Mutating an antibody Fv against a GIY-YIG nuclease family protein

The target was a bacterial GIY-YIG nuclease family protein: MVVNFGGYRFSEPVKLVKWKPPPSSGVYALLVADSLGASYQVIYFGEAENLAGLSVDEHHPAYPCWLLLAGCKDNLYISAYLTYNWTRARRKALAKKLAARYRPFCNYETR

The starting Fv, with VH and VL each numbered sequentially: VH: QVQLVQSGAEVKKPGASVKVSCKASGYTLTDGTIHWVRQAPGQGLEWMGYILPEIGYTKYNEKFRGKATMTSDTSASTAYMELSSLRSDDTAVYYCARLYSLSRGFDYWGQGTTVTVSS VL: DIVMTQSPSTLSASVGDRVTITCKASQDIRYYVAWYQQKPGKAPKLLISDASKLASGVPSRFSGSGSGTEFTLTISSLQPDDFATYFCQQLNPWSATFGQGTKLEIK

The predicted pose of the binder on its target:
């Protein structure tokens, strides 16, 4: 089941530990399952020129925030919107727009 | 089955330091966070900070920056909290607690370590 | 820093009573609230997480509700084992803050 963020169809969320990223540019969303069961809560939006080269582990600066909200890494999910043939400027603008709209906890936190 | 076992009570003089241990069993220490909480006699709970044992990342309550140092030893399944330059108002029970579950609560706590600082 | 303010500070009640303890956050913390019970000389025990999710092994007479800035813990029919101190707690990536506590005493 795909998820919709701001009118964009993001991929079906998968556990971060099982994610097999495509070698494509994209906007990605870190998610936790709603504690009441049926939906996802977005906790971070990012962008990458190559999702296959993206670090979604301790080398990512937001990783401590992701773990704190998920409780452990097995509770993290990821979803992506592929931006094949987009300019870098357009991709970054989408990530910024979604972060501003949804205000994910791990995007706007200062220290 | 999950258990956090803390080191025993300590009596210290002002100016000394103390290192409290928190040994985890029944789960893999690197799969969550360890938080430290103090409770002065007759007082409420006060959060001191946390450590992410997987990577050694720490976050301190600013009140305790420079006073507390949090570390871990994953091979010993143990987290540590050291208090430096002890004063009498550091007298308290110090707890470690785990954040691990999908629900964002401290589901397991150590039994507490009483640190008494007297002149 | 986020401040969690509990009320009342002390609550006297009888076995069988319905009691409610309120916690107010100084800013919107969504549903990231936990509730703990603590008895003298013991570590706190988790009752509720994410504002309303009952922790494993906690009796169903305990319930939590609220979102945003205002949260409640309710005990529907007070039992002798429930006389204790109760704390709310918020969690965010930079801090965790406890309320000052509510002591529930036998009337």
């Amino acid at each position: 089941m795909v998820v919709n963020f701001g009118g964009y169809r993001f991929s079906e969320p998968v556990k971060l530990v099982k994610w097999k990223p495509p070698p494509s540019s994209g906007v990605y969303a870190l998610l936790v399952a709603d504690s009441l069961g049926a939906s996802y809560q977005v906790i971070y939006f990012g962008e990458a020129e190559n999702l296959a080269g993206l670090s979604v582990d301790e080398h990512h600066p937001a990783y401590p925030c992701w773990l704190l909200l998920a409780g452990c890494k097995d509770n993290l999910y990821i979803s992506a919107y592929l931006t094949y043939n987009w300019t870098r400027a357009r991709r970054k603008a989408l990530a910024k727009k979604l972060a501003a709209r949804y205000r994910p906890f791990c995007n706007y936190e200062t220290r | 089955q999950v258990q956090l076992v803390q080191s025993g009570a300590e009596v210290k003089k002002p100016g000394a330091s103390v290192k409290v241990s928190c040994k985890a069993s029944g789960y893999t220490l690197t799969d969550g966070t360890i938080h430290w909480v103090r409770q002065a006699p007759g007082q409420g709970l006060e959060w001191m900070g946390y450590i992410l044992p997987e990577i050694g990342y720490t976050k301190y309550n600013e009140k305790f920056r420079g006073k507390a140092t949090m570390t871990s030893d994953t091979s010993a399944s143990t987290a540590y909290m050291e208090l430096s330059s002890l004063r009498s108002d550091d007298t308290a029970v110090y707890y470690c607690a785990r954040l691990y579950s999908l629900s964002r609560g401290f589901d397991y706590w150590g039994q507490g370590t009483t640190v008494t600082v007297s002149s | 820093d986020i401040v969690m303010t509990q009320s009342p500070s002390t609550l006297s009640a009888s076995v069988g009573d319905r009691v409610t303890i309120t916690c107010k956050a100084s800013q919107d913390i969504r549903y990231y609230v936990a509730w703990y019970q603590q008895k003298p000389g013991k570590a706190p025990k988790l009752l509720i997480s994410d504002a309303s999710k009952l922790a494993s092994g906690v009796p169903s007479r305990f319930s939590g509700s609220g979102s945003g800035t205002e949260f409640t813990l309710t005990i529907s029919s007070l039992q002798p084992d429930d006389f204790a101190t109760y704390f709310c707690q918020q969690l965010n990536p930079w801090s965790a803050t406890f309320g000052q506590g509510t002591k529930l005493e036998i009337k």

All structures and effects on binding described here came from computation, and none was measured.

The first variant carried VL P93H, in CDR-L3, where the proline had rested against target C65, L68 and F105. Its predicted binding was judged worse than that of the starting design, which remained the incumbent. The histidine only grazed target F105 and E109, and its neighbours VL N92 and W94 each lost a contact. The more polar ring apparently could not take over the proline's hydrophobic packing.

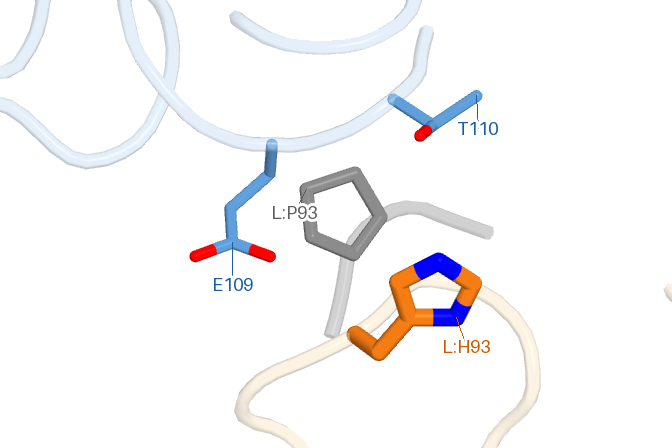
VL P93H near target E109 and T110, with the old binder laid onto the new pose, the old side chain gray, the new one orange and target residues blue. Dashes in these pictures mark polar contacts in a single prediction; the text follows the consensus of the predictions, so the two can differ.

VH Y57K replaced a CDR-H2 tyrosine that lay against target P64. This variant was predicted to underperform the incumbent and was dropped. Lysine still reached the same proline, so the contacts did not explain the loss, although a flat ring may cover a proline better than a flexible, charged chain does.

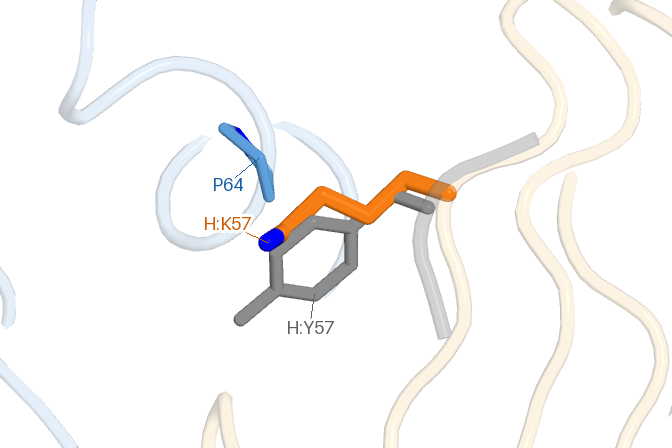
VH Y57K beside target P64.

VH L102I altered a CDR-H3 leucine that had no stable contact with the target. The computed result was a gain in binding, and the variant became the incumbent. Isoleucine packed against target L68 and L69, and its backbone formed a hydrogen bond with that of L68. In addition, VH Y100 gained a hydrogen bond to target N75, and VL W94 reached target T110. Branching closer to the backbone may have helped the loop settle against this hydrophobic stretch of helix.

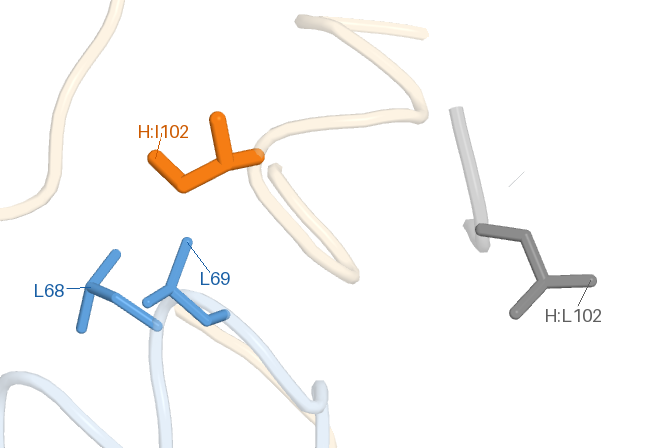
VH L102I with target L68 and L69, the old binder laid onto the new pose.

VH S101R/I102R placed two arginines in CDR-H3. The serine had skimmed target residues L68 to G71, while the isoleucine had held L68 and L69. Predicted affinity was severely compromised, and the pair was discarded. The pose shifted, with VH R102 moving to target V32, A70 and the backbone of A33, and VH R101 making only glancing contacts. Long, charged side chains probably suited the leucine patch poorly, though their separate effects were unknown.

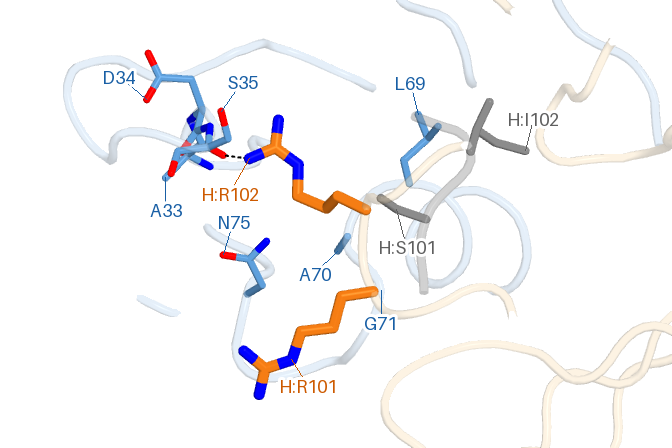
VH S101R/I102R near target A33 to S35, L69 to G71 and N75, the old binder laid onto the new pose.

VH K59I/L99F changed a CDR-H2 lysine that hydrogen-bonded to the backbone of target R111 and a CDR-H3 leucine that brushed target L68. Modelled binding was far worse than that of the incumbent, which stood. VH F99 packed against target L68 and L69, but the pose shifted, VH I102 lost its hold on both, and VH I59 found no lasting partner. New hydrogen bonds from VH S101 and R104 did not compensate. The phenylalanine may have displaced a better anchor, although losing the lysine could also have mattered.

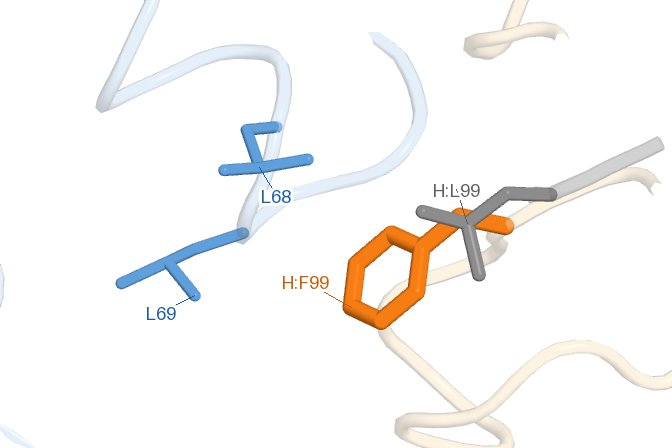
VH L99F with target L68 and L69.

VH K59Y/VL W94L changed the same lysine together with a CDR-L3 tryptophan that spread across target C65, F105, C106, Y108, T110 and R111. In the prediction, the pair left the Fv binding less tightly, and it was not kept. VH Y59 scarcely reached target R111, and VL L94 packed only against target E109. A hydrogen bond and a broad contact surface had gone with little in return, and either loss could have been responsible.

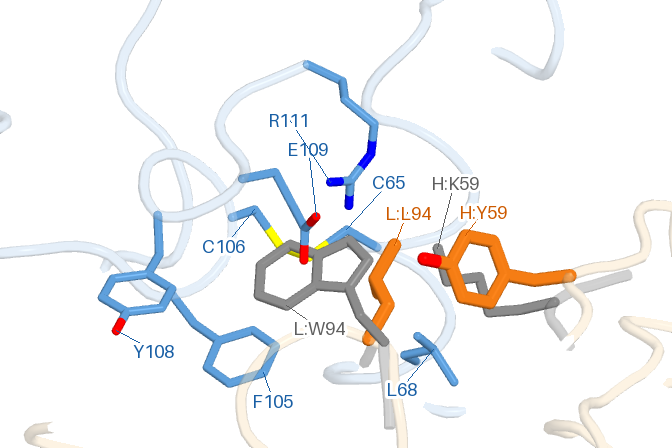
VH K59Y/VL W94L among target C65, L68, F105, C106, Y108, E109 and R111.

VL P93Y replaced the CDR-L3 proline, which by then touched target C65, L68, L69 and F105. Set against the incumbent, its predicted binding was judged far worse, and it was rejected. The tyrosine retained only target F105, while VH T33, VH I102 and VL W94 lost packing on target L68, L69 and T110, respectively. With the neighbours it had in this variant, the large ring seemed to disturb the surrounding interface.

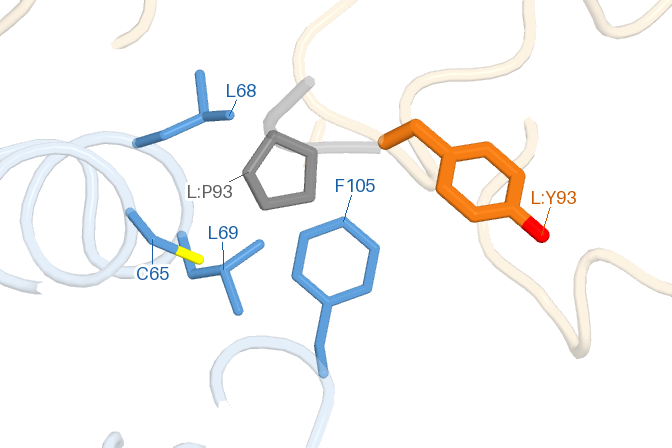
VL P93Y with target C65, L68, L69 and F105.

VH T33S/VL W94N shortened a CDR-H1 threonine that sat on target L68 and replaced the tryptophan covering target C65 and the C-terminal segment. The variant was predicted to outbind the incumbent and took its place. VH S33 made only slight contact with target L68, while VL N94 hydrogen-bonded to the backbone of target E109. VH I55 gained packing on target L67, as did VL P93 on target E109. A small polar residue may have suited the exposed backbone and let nearby residues approach, but neither mutation was tested alone.

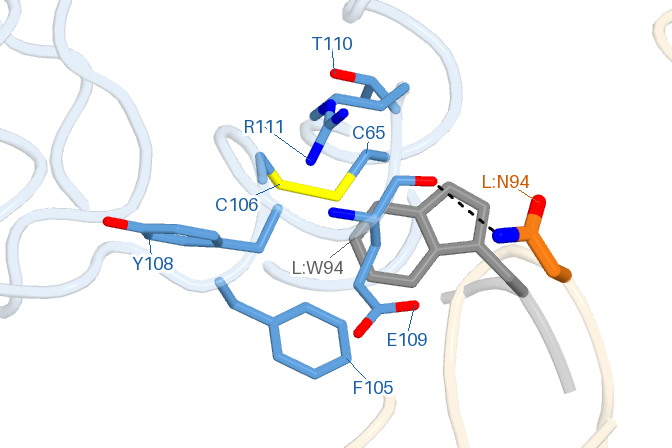
VL W94N with target C65, F105, C106 and Y108 to R111.

VL Y31S/P93Y changed a CDR-L1 tyrosine that grazed target Q41 and the proline, now against target C65, L68, F105 and E109. The computation returned a gain in binding, and both mutations were carried forward. VL S31 had no steady contact, but VL Y93 spanned target P64, C65, L68, F105 and T110. VL R30 gained packing on target F105 and E109, and VH I55 on target P64. VL P93Y had fared far worse earlier, so context evidently mattered. Removal of the adjacent tryptophan may have made room for it, although VL Y31S or VH T33S could also have contributed.

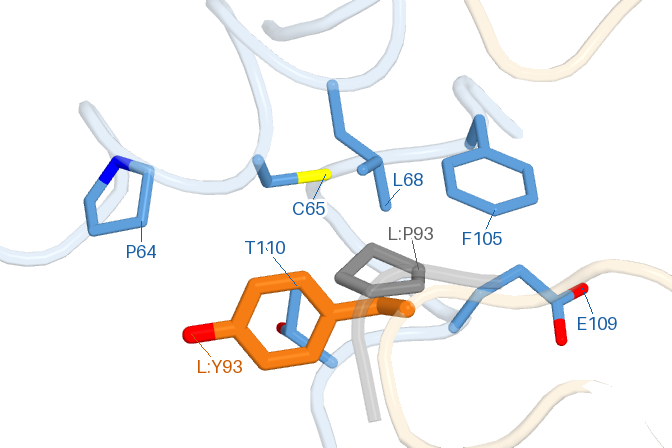
VL P93Y with target P64, C65, L68, F105, E109 and T110.

VL Y93N exchanged that tyrosine, which bridged the target's P64 to L68 stretch and its C-terminal region, for a small amide. Predicted affinity was compromised, and the tyrosine stayed. Asparagine touched only target C65 and E109, and VL R30 lost its packing and salt bridge with target E109. This single mutation suggested that the ring now carried an important part of the interface.

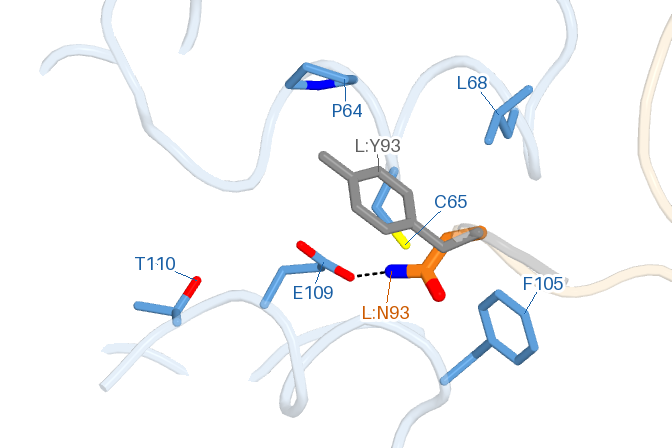
VL Y93N with target P64, C65, L68, F105, E109 and T110.

VH S101N enlarged the CDR-H3 serine that lay loosely along target L68 to G71. Modelled binding was on par with that of the incumbent, which was retained. Asparagine packed against target L69, but the added contact seemed to be worth little, perhaps because VH I102 already covered that leucine.

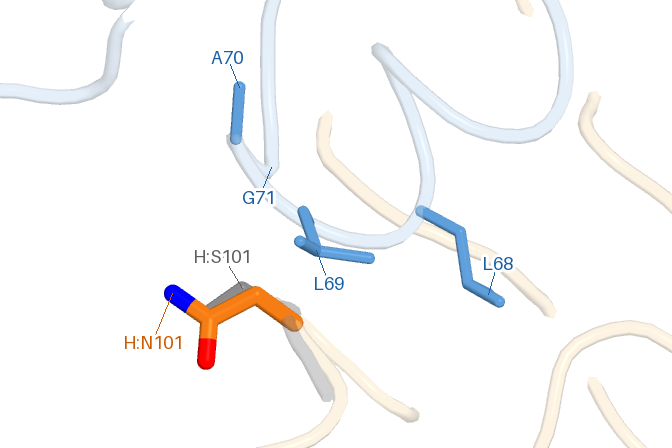
VH S101N beside target L68, L69, A70 and G71.

VH Y100F removed the hydroxyl from a CDR-H3 tyrosine that lay on target G71 and hydrogen-bonded to target N75. The mutation was expected to leave the Fv binding about as tightly, and it was not adopted. Phenylalanine kept the glycine contact without the hydrogen bond, which implied that the bond added little, as is common when water competes for the same groups.

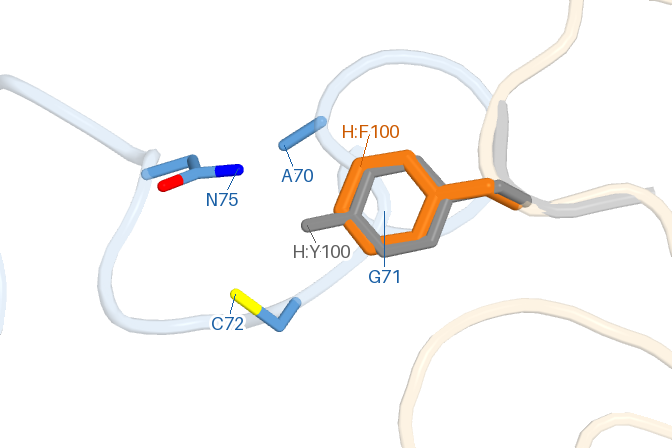
VH Y100F with target A70, G71, C72 and N75.

VH L52F/VL N94T altered a CDR-H2 leucine seated on target P64 and L67 and the asparagine bonded to the backbone of target E109. Its computed binding was judged worse than the incumbent's, and the pair was set aside. VH F52 contacted target L67 and L68, and VL T94 made no stable contact. VH I55 came off target L67, and VL R30 lost packing on target E109. Crowding in CDR-H2, the missing hydrogen bond, or both could have accounted for the decline.

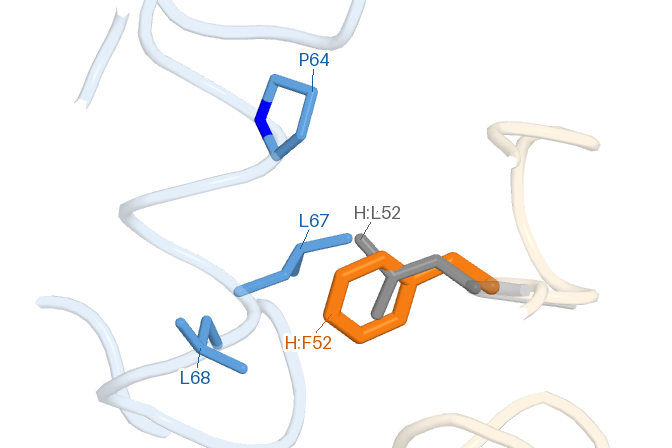
VH L52F with target P64, L67 and L68.

VH E54D/Y100T shortened a CDR-H2 glutamate in faint contact with target Y63, L67 and K73, and replaced the tyrosine on target G71 and N75. The variant was predicted to underperform the incumbent by a wide margin and was dropped. VH D54 remained peripheral, whereas VH T100 lost steady contact with the target. The backbone hydrogen bond of VH I102 and the salt bridge of VL R30 also disappeared. Since phenylalanine had been tolerated, loss of the ring was a plausible cause, though it was not separated from VH E54D.

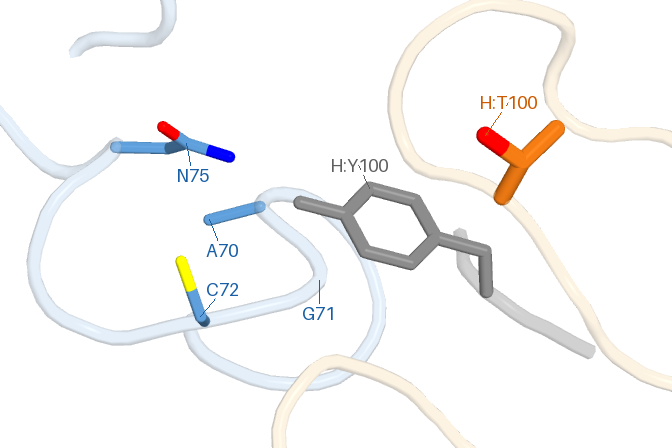
VH Y100T with target A70, G71, C72 and N75.

VH I102L/VL Y93P restored two starting residues. The isoleucine had held target L68, L69 and F105, and the tyrosine target P64, C65, L68, F105 and T110. The modelled result was a loss of binding, so the incumbent stood. Leucine here kept all the isoleucine's contacts, including the backbone hydrogen bond. Proline missed target P64 and T110, and VL R30 again let go of target E109. The contacts thus pointed toward the VL mutation, without isolating it.

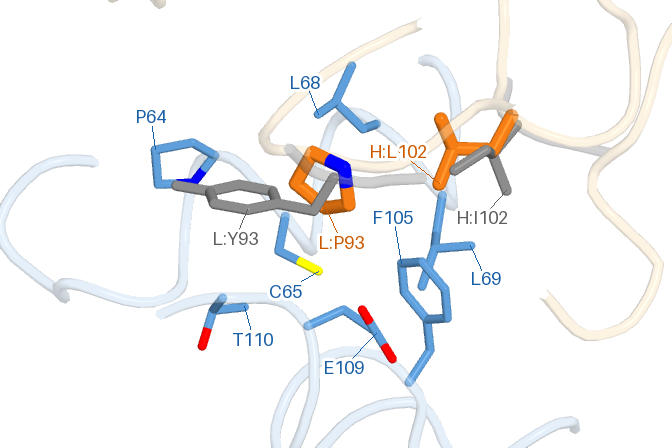
VH I102L/VL Y93P among target P64, C65, L68, L69, F105, E109 and T110.

VH D31I/Y57H changed a CDR-H1 aspartate that brushed target G71 and C72 and the tyrosine on target P64. Predicted affinity was essentially unaltered, and neither mutation was kept. VH I31 stayed at the margin, and VH H57 still lay against target P64. Taken with the earlier lysine variant, this was consistent with a preference for a ring at VH position 57.

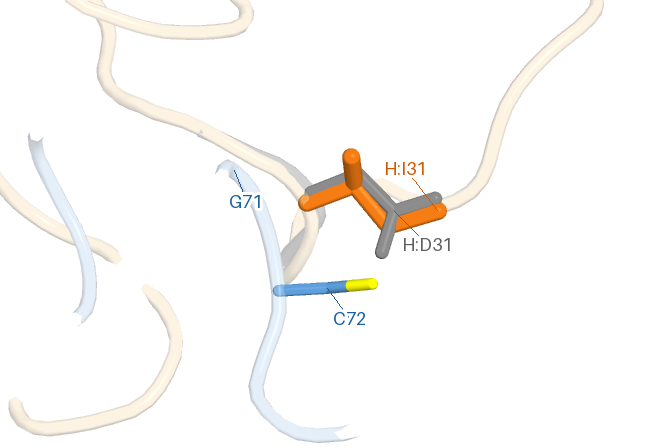
VH D31I near target G71 and C72.

VH D31T/S101I changed the same aspartate and the serine that skimmed target L68 to G71. Computed binding was about level with that of the incumbent, which stayed in place. VH T31 only grazed target G71, while VH I101 packed against target L69 and A70. Extra contact from VH position 101 again appeared to bring no net benefit.

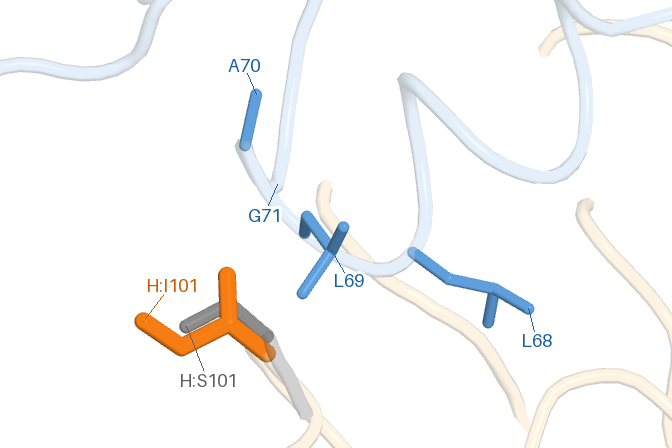
VH S101I beside target L68, L69, A70 and G71.

The best design overall carried VH T33S/L102I and VL Y31S/P93Y/W94N. It was predicted to bind far better than the starting Fv, and its interface was modelled with confidence.

Its sequence was: VH: QVQLVQSGAEVKKPGASVKVSCKASGYTLTDGSIHWVRQAPGQGLEWMGYILPEIGYTKYNEKFRGKATMTSDTSASTAYMELSSLRSDDTAVYYCARLYSISRGFDYWGQGTTVTVSS VL: DIVMTQSPSTLSASVGDRVTITCKASQDIRSYVAWYQQKPGKAPKLLISDASKLASGVPSRFSGSGSGTEFTLTISSLQPDDFATYFCQQLNYNSATFGQGTKLEIK

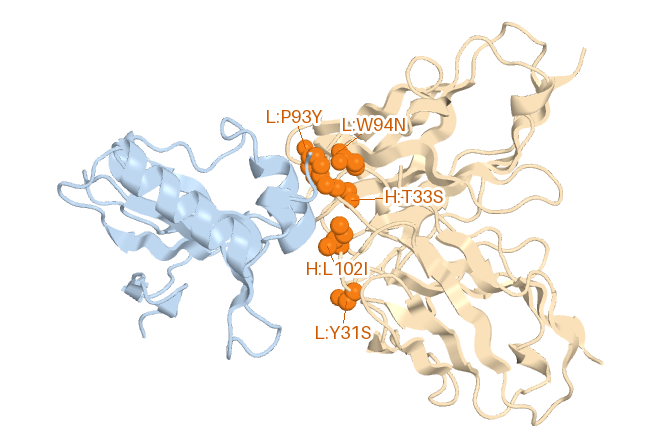
The whole final complex, with the target pale blue, the binder pale orange and the side chains that differ from the start as orange spheres.

The predictions favored a binder that covered the hydrophobic surface formed by target P64, C65, L67, L68, L69 and F105. At its centre they favored a branched aliphatic residue at VH 102, best supported as isoleucine, with its backbone bonded to target L68. They also favored tyrosine at VL 93, though only in a design that had the smaller VL N94, VL S31 and VH S33. Around these, aliphatic VH L52 and I55 lay along the target helix, a ring at VH 57 suited target P64, and either tyrosine or phenylalanine at VH 100 suited target G71. Polar contacts completed the site, notably from VL N94 to the backbone of target E109 and from VL R30 to its carboxylate.

The predictions disfavored lysine at VH 57, paired arginines at VH 101 and 102, and histidine or asparagine at VL 93. On the less direct evidence of double mutations, they also argued against phenylalanine at VH 52 or 99, leucine or threonine at VL 94, and removing the ring at VH 100. Changes at VH 31 and uncharged replacements at VH 101 made little difference. Throughout, the favored variants were those whose new side chains also let other binder residues gain contact with the target.